Scientist: The target is acylphosphatase from Rosistilla, and the binder is a nanobody.
Target sequence: MERIEVFYRGHVQGVGFRYNACEQADGLVVTGWVQNLPDRRVQMVAEGSVGDLKELLRRIDFSMSGNIRDKSVAWQAATGQLAPFQIKH
Starting binder sequence: DVQLQASGGGSVQAGGSLRLSCVASQNISSFFYMGWYRQVPGSQRERVALINSRGTRYAGSVEGRFTISRDNAKNSIYLQMNNLKPEDSAVYYCRAFSRRGYWGQGTQVTVSS

Folding the sequences together gives this model.
Amino acid sequence: MERIEVFYRGHVQGVGFRYNACEQADGLVVTGWVQNLPDRRVQMVAEGSVGDLKELLRRIDFSMSGNIRDKSVAWQAATGQLAPFQIKH
Amino acid sequence: DVQLQASGGGSVQAGGSLRLSCVASQNISSFFYMGWYRQVPGSQRERVALINSRGTRYAGSVEGRFTISRDNAKNSIYLQMNNLKPEDSAVYYCRAFSRRGYWGQGTQVTVSS
């Protein structure tokens, strides 16, 4: 089990990004959240298997490719303490 | 509000083909993506194929057999399903996404051995 922290930049707020991320997580076993940040970025924190986390990243990249200008991904040790994947307000 | 109308389902023998259609009530170029999902009773909907302006993606179980396509002039997407197998039997749903997600009514596909 691993953890990722992802920051998305571009036209990522006000465009349904967070709802799309939750939809792309469907069928994967992931916990965590996705939220808008005050600096106009979107943060995603997710925990799960490496395979599920890579698939989640791939699904979001495909579905939002026209909106993502840049992203950063940090791989970390999982806490095991995150709730089911959801929008954080 | 967006309406999606899926059609083209039916019964076919294993190895056969079907083509699904989904017509949207608005210009489909305004969506970030569209796609096809399927559901068997007792399971969650699973993603089958997605399409956007940059390309297509498929579930591994259908890659090489199914082809999603888009016709902007007709506000439609299609799913060509070849070499159908009994495990492809499901209700197929069209999905569109922009600022939120929209589902169409399902169309039943039944593949007999």
Every effect on binding discussed here is computed, judged from how a structure prediction model rated the interface, and the structures are predicted too; nothing has been measured.

Scientist: First edit: N52->L + R99->Y. Is that pair likely to make the binder stickier toward the target?

Colleague: No, it's predicted to be less sticky, so the starting design remains the current lead. Numbers simply count along each chain as shown, not by an antibody scheme. N52 is in CDR2 and R99 in CDR3. The pair swaps a polar side chain for a greasy one and a charged one for a bulky aromatic. Neither the start nor the variant is placed on the target with any confidence, so the contacts can't explain the drop, and the two substitutions can't be told apart.

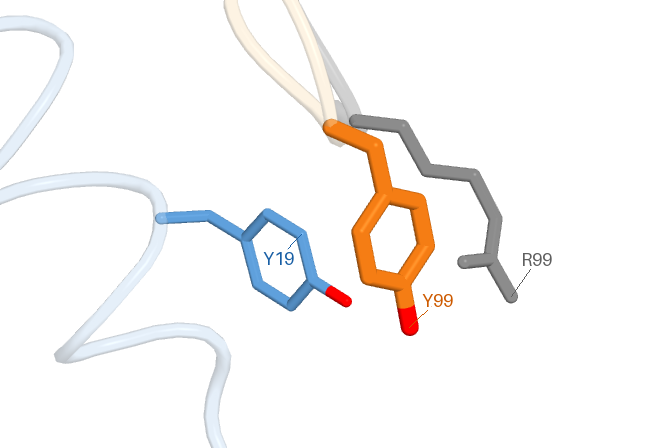
Close-up of N52->L + R99->Y at R99->Y, with the old side chain in gray, the new one in orange and the target's Y19 in blue, the old binder being laid onto the new pose. Dashes in these pictures mark polar contacts in a single prediction; a bond that most other predictions lack is treated as absent in the text.

Scientist: Now R99->I alone. Would ordering it give me a better binder than I have now?

Colleague: No, an equivalent binder, by prediction. The starting design stays in the lead. Isoleucine removes arginine's positive charge and puts a shorter, greasy side chain on CDR3. Neither version has a dependable pose, so there are no contacts to compare. All this says is that trading charge for grease here makes no visible difference to the prediction.

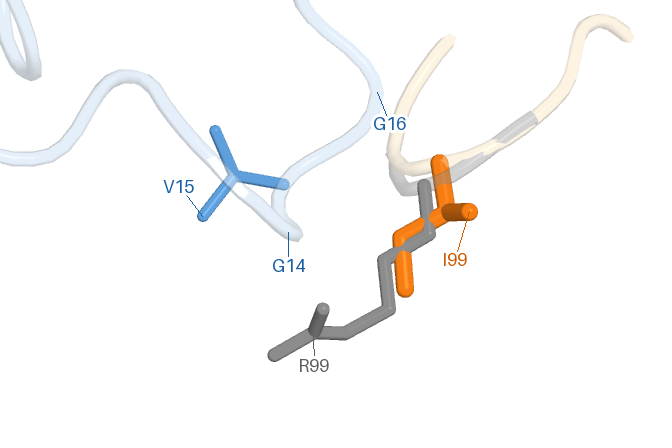
Close-up of R99->I, with the target's G14, V15 and G16.

Scientist: Back to CDR2 with N52->H. Is binding better after that, or not?

Colleague: Not. It's predicted to be worse, and the starting design is still what we build on. Histidine is polar like asparagine, but larger and with an aromatic ring. The model doesn't commit to a binding pose before or after the change, so the reason stays open.

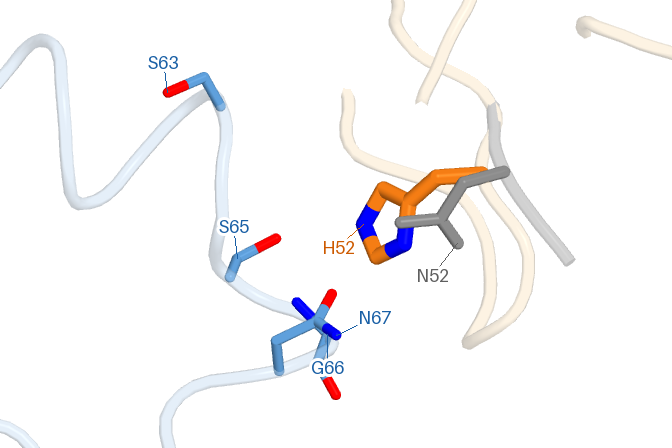
Close-up of N52->H, with the target's S63, S65, G66 and N67, the old binder being laid onto the new pose.

Scientist: Take position 99 again, this time R99->G. Describe the change in predicted affinity.

Colleague: Predicted affinity rises, and this variant becomes the current lead. Glycine has no side chain at all, and in the new model that stretch of CDR3 sits lightly against V15 and G16, in a loop of the target. The start offers no reliable contacts for comparison. A fair inference is that little bulk is wanted at this spot, since the gain comes with almost no contact from the residue itself.

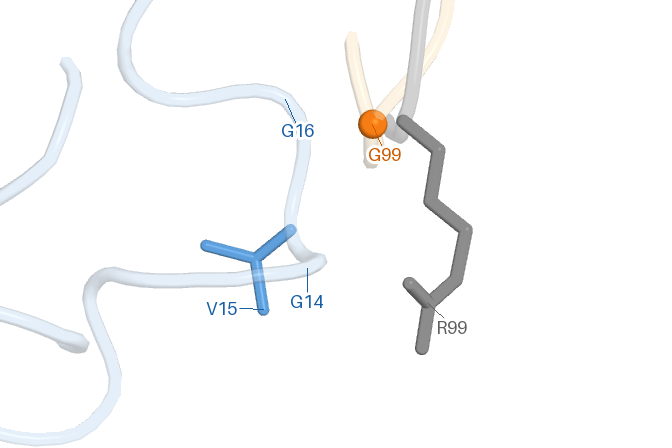
Close-up of R99->G, with the target's G14, V15 and G16.

Scientist: With G99 in place, I'd look at T56->M in CDR2. Will it let the binder engage the target more strongly?

Colleague: No, about as strongly, according to the prediction, so the G99 design stays in the lead. T56 only grazes F62, on a helix of the target, and M56 does no more than that. Methionine is longer and greasier, which could in principle suit a phenylalanine, but the model shows no added contact. The position seems to sit at the edge of the interface.

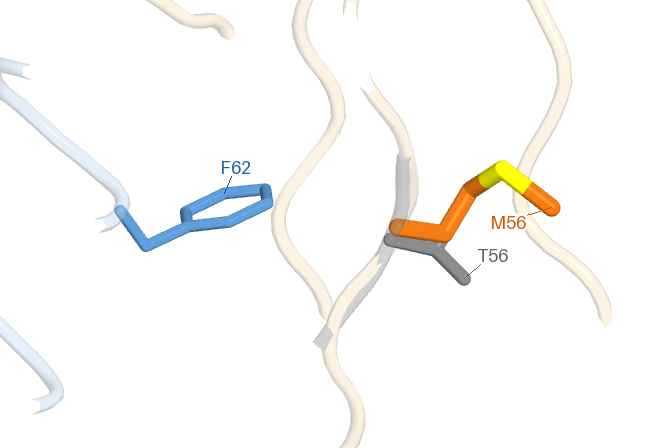
Close-up of T56->M, with the target's F62.

Scientist: Now that there is a pose to look at, what about N52->Y? Does that variant represent an improvement in binding to the target?

Colleague: No, a regression, and a large one by prediction; N52 is kept. In the current lead the side chain of N52 hydrogen-bonds to the backbone of F62 and to S65, and it also rests against F62. With tyrosine, the model loses its confident placement and those contacts can't be counted on. Tyrosine is much larger than asparagine, so it probably can't fit where the small amide does.

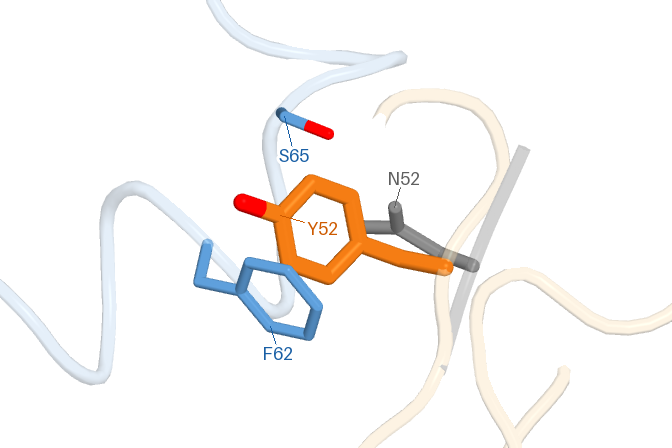
Close-up of N52->Y, with the target's F62 and S65, the variant being laid onto the earlier design's pose.

Scientist: Nearby in CDR2, G55->R. Is it likely to make the binder stickier toward the target?

Colleague: No, likely less sticky, and the current lead doesn't change. G55 just skims F62. R55 reaches a little further, touching D61, F62 and S65, but only lightly. Meanwhile the binder loses contacts elsewhere: Y33's hydrogen bond to N20, R47's salt bridge with E55, and F97's packing on G16. The likely reading is that a long side chain here shifts the binder and costs more than it brings.

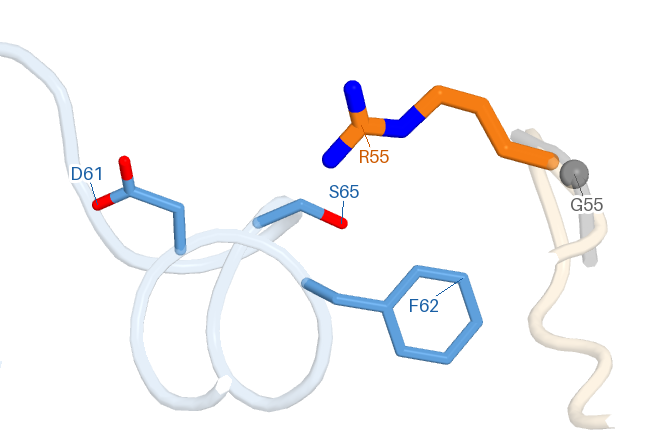
Close-up of G55->R, with the target's D61, F62 and S65.

Scientist: Next, a pair across two loops: I51->Q + G101->S. Would ordering it give me a better binder than I have now?

Colleague: No, a worse binder, by a wide margin in the prediction. The lead stands. I51 in CDR2 has only a glancing contact with F62, and G101 in CDR3 has one with Y19. Both vanish as the predicted pose becomes unreliable. Such slight contacts hardly account for so big a fall. Putting a polar glutamine in place of a greasy isoleucine may disturb the loop, but the pair can't be separated.

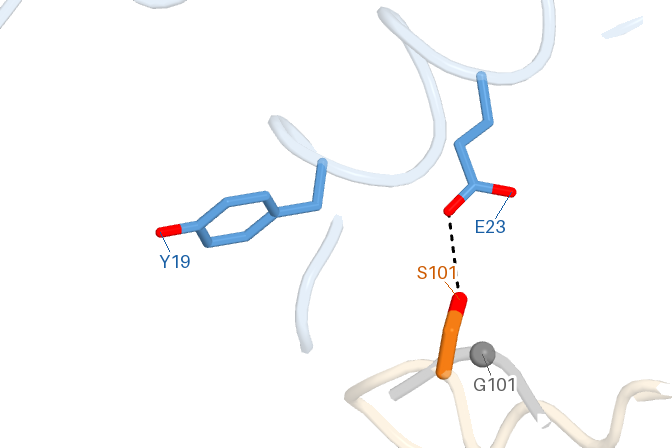
Close-up of I51->Q + G101->S at G101->S, with the target's Y19 and E23.

Scientist: N52->D is a much smaller change than tyrosine was. Is binding better after it, or not?

Colleague: Not. It's predicted to be worse, so N52 stays in the lead. Aspartate is nearly the same size as asparagine, but it carries a negative charge and lacks the amide's NH2 group. The hydrogen bonds to F62's backbone and to S65, along with the packing on F62, are no longer confidently modelled. Since size barely changes, the neutral amide itself is probably what matters.

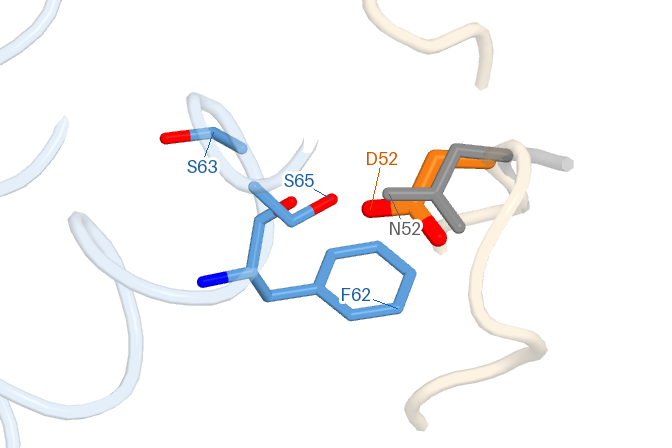
Close-up of N52->D, with the target's F62, S63 and S65, the variant being laid onto the earlier design's pose.

Scientist: Another pair: F32->Y in CDR1 + R57->E in CDR2. Describe the change in predicted affinity.

Colleague: Predicted affinity rises, and both substitutions go into the new lead. Y32 packs on V15, M64 and N67 just as F32 did. More changes at 57. R57 had a salt bridge with E55 and a hydrogen bond to R58's backbone, but its positive charge also sat close to that of R58. E57 forms a salt bridge with R58 instead and still packs on R58 and F62. Relieving that repulsion may help, though the binder's R47 now sits near R58, and the pair wasn't split to show which change matters.

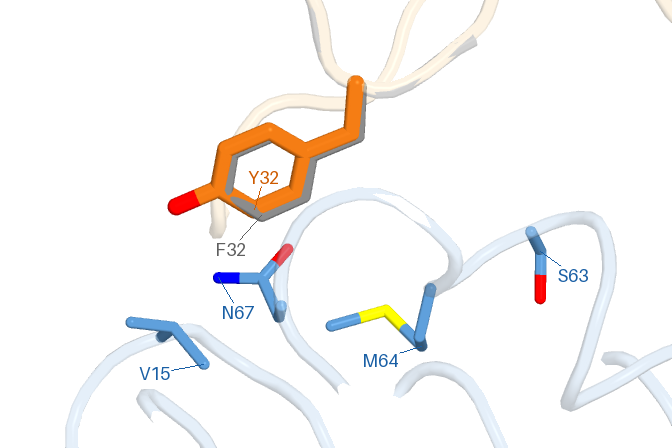
Close-up of F32->Y + R57->E at F32->Y, with the target's V15, S63, M64 and N67.

Scientist: Building on that, G55->W. Will it let the binder engage the target more strongly?

Colleague: No, far less strongly, by prediction. G55 is retained. The glycine makes only a faint contact with F62, and with tryptophan there is no longer a trustworthy pose to read contacts from. Tryptophan is the largest side chain there is, so crowding is the likely problem.

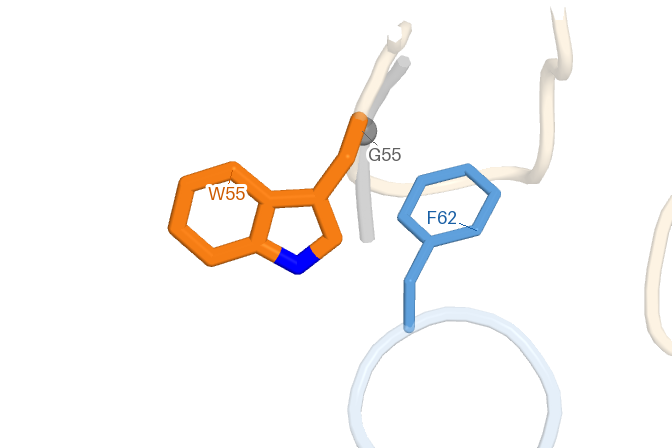
Close-up of G55->W, with the target's F62.

Scientist: Position 57 now holds a glutamate that makes a salt bridge. What about E57->F? Does that variant represent an improvement in binding to the target?

Colleague: Yes, a predicted improvement, and F57 joins the lead. The salt bridge with R58 goes, but the phenylalanine packs on R58, R59 and F62. R47 also changes partners: it gives up its salt bridge with E55 and its awkward closeness to R58, and gains a hydrogen bond to Q24. A flat, greasy ring probably suits this patch, where F62 and the long arginine side chains offer plenty of surface to cover.

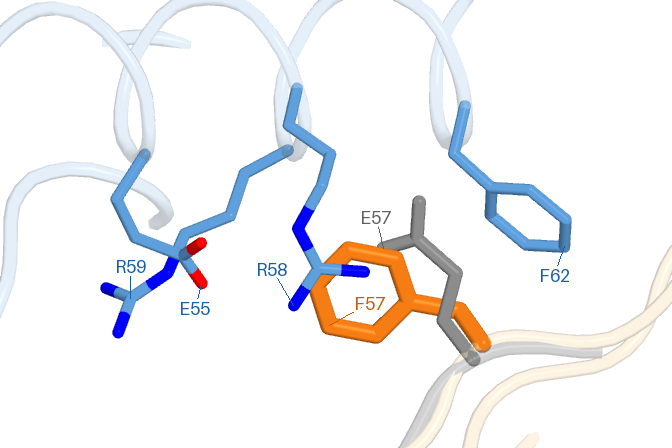
Close-up of E57->F, with the target's E55, R58, R59 and F62.

Scientist: Would restoring the original arginine in CDR3, G99->R, be likely to make this improved binder stickier toward the target?

Colleague: No, likely less sticky, so G99 stays. The local contacts suggest the opposite: G99 merely brushes V15 and G16, while R99 hydrogen-bonds to the backbone of G14 and packs on V15. The listed contacts therefore don't explain the drop. One possibility is that fitting a long, charged side chain here costs more than those contacts return.

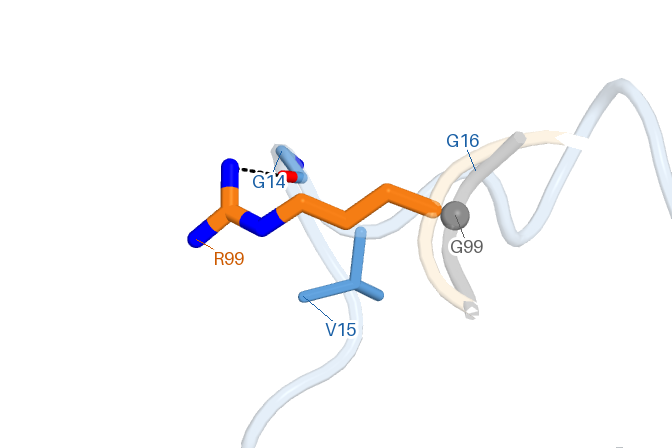
Close-up of G99->R, with the target's G14, V15 and G16.

Scientist: Try a bigger ring at 57 along with a CDR3 change: F57->W + R95->N. Would ordering that give me a better binder than I have now?

Colleague: No, a much worse binder, the prediction says, and the lead is unchanged. F57 packs on R58, R59 and F62, while R95 makes a salt bridge with E23, on a helix of the target. Neither survives in a pose the model trusts. Asparagine has no charge, so it can't replace the salt bridge, which may be a large part of the loss. Whether tryptophan hurts by itself isn't known.

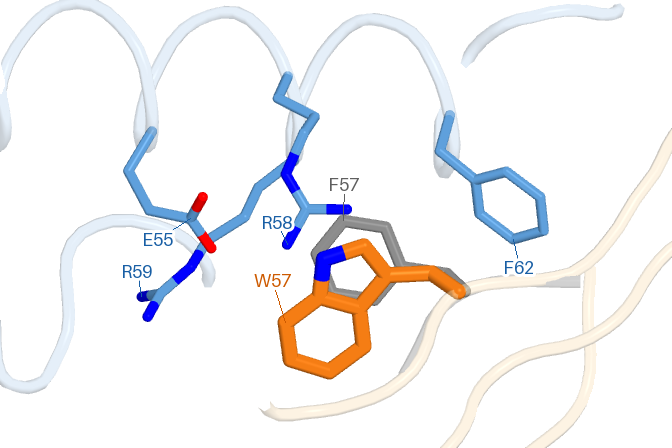
Close-up of F57->W + R95->N at F57->W, with the target's E55, R58, R59 and F62, the variant being laid onto the earlier design's pose.

Scientist: Next is N52->T + F97->Y. Is binding better after it, or not?

Colleague: Not. It's predicted to be far worse, and neither substitution is kept. N52 has its hydrogen bonds to S65 and F62's backbone, and F97 in CDR3 packs on G16, Y19 and N20. In the variant, no confident contacts remain at either position. Threonine is polar but has no amide, which fits the earlier losses at 52. Tyrosine only adds a hydroxyl to phenylalanine, and its share of the damage can't be isolated.

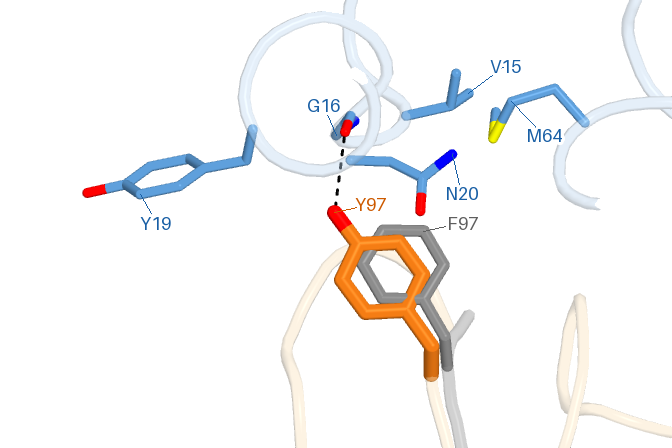
Close-up of N52->T + F97->Y at F97->Y, with the target's V15, G16, Y19, N20 and M64.

Scientist: Last one: R54->Y + F97->N. Describe the change in predicted affinity.

Colleague: Predicted affinity falls sharply, and the lead holds. Y54 packs on S65, as R54 did, and adds G66. Y32 gains a hydrogen bond to V15's backbone, and Y33 packs on F62. Against that, N97 only grazes E23 where F97 packed on G16, Y19 and N20, and Y33 loses its hydrogen bond to N20. Losing the greasy ring at 97 is the likelier cause, though the two changes were made together.

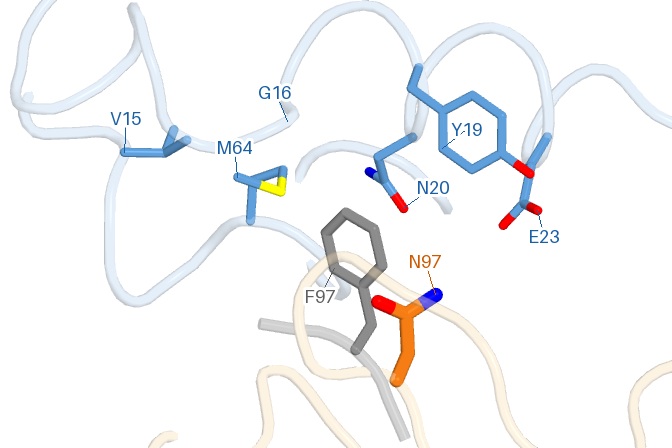
Close-up of R54->Y + F97->N at F97->N, with the target's V15, G16, Y19, N20, E23 and M64.

Scientist: So which design comes out on top?

Colleague: The one carrying F32->Y, R57->F and R99->G. It is predicted to bind far better than the start, with moderate confidence in its modelled interface.
Final binder sequence: DVQLQASGGGSVQAGGSLRLSCVASQNISSFYYMGWYRQVPGSQRERVALINSRGTFYAGSVEGRFTISRDNAKNSIYLQMNNLKPEDSAVYYCRAFSGRGYWGQGTQVTVSS

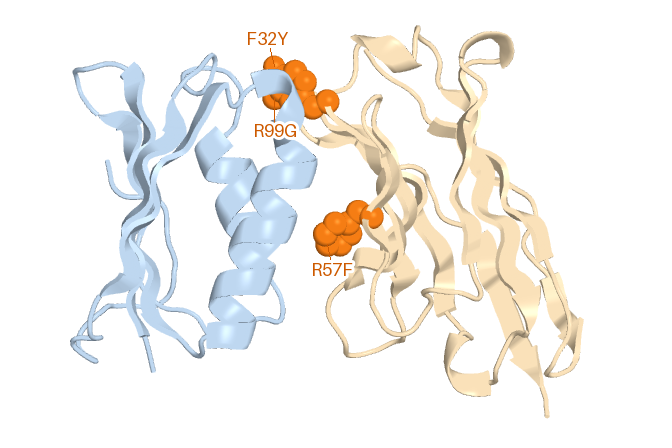
The whole final complex, with the target in pale blue, the binder in pale orange and the side chains that differ from the start shown as orange spheres.

Scientist: What does this target want from a binder, then?

Colleague: The predictions favor a small neutral amide at 52, where N52 hydrogen-bonds to S65 and F62's backbone. Every replacement tried there scored worse, though leucine and threonine were tested only alongside other changes. At 57 they favor phenylalanine, spread over R58, R59 and F62; it outdid glutamate directly.

In CDR3, they favor an aromatic ring at 97 against G16, Y19 and N20, and a positive charge at 95 facing E23. Both lessons are tentative, because those positions changed only in pairs. Y33 and R47 add polar contacts with the helix carrying N20, E23 and Q24, but neither was varied. Y32 packs on V15, M64 and N67, much as phenylalanine did.

What to avoid is bulk at 55 and 99. Arginine and tryptophan both hurt at 55, and glycine at 99 beat arginine in two backgrounds, even when arginine made more contacts. Position 56 looks indifferent to the one change tried. More contact at one residue isn't a gain if the rest of the interface pays for it.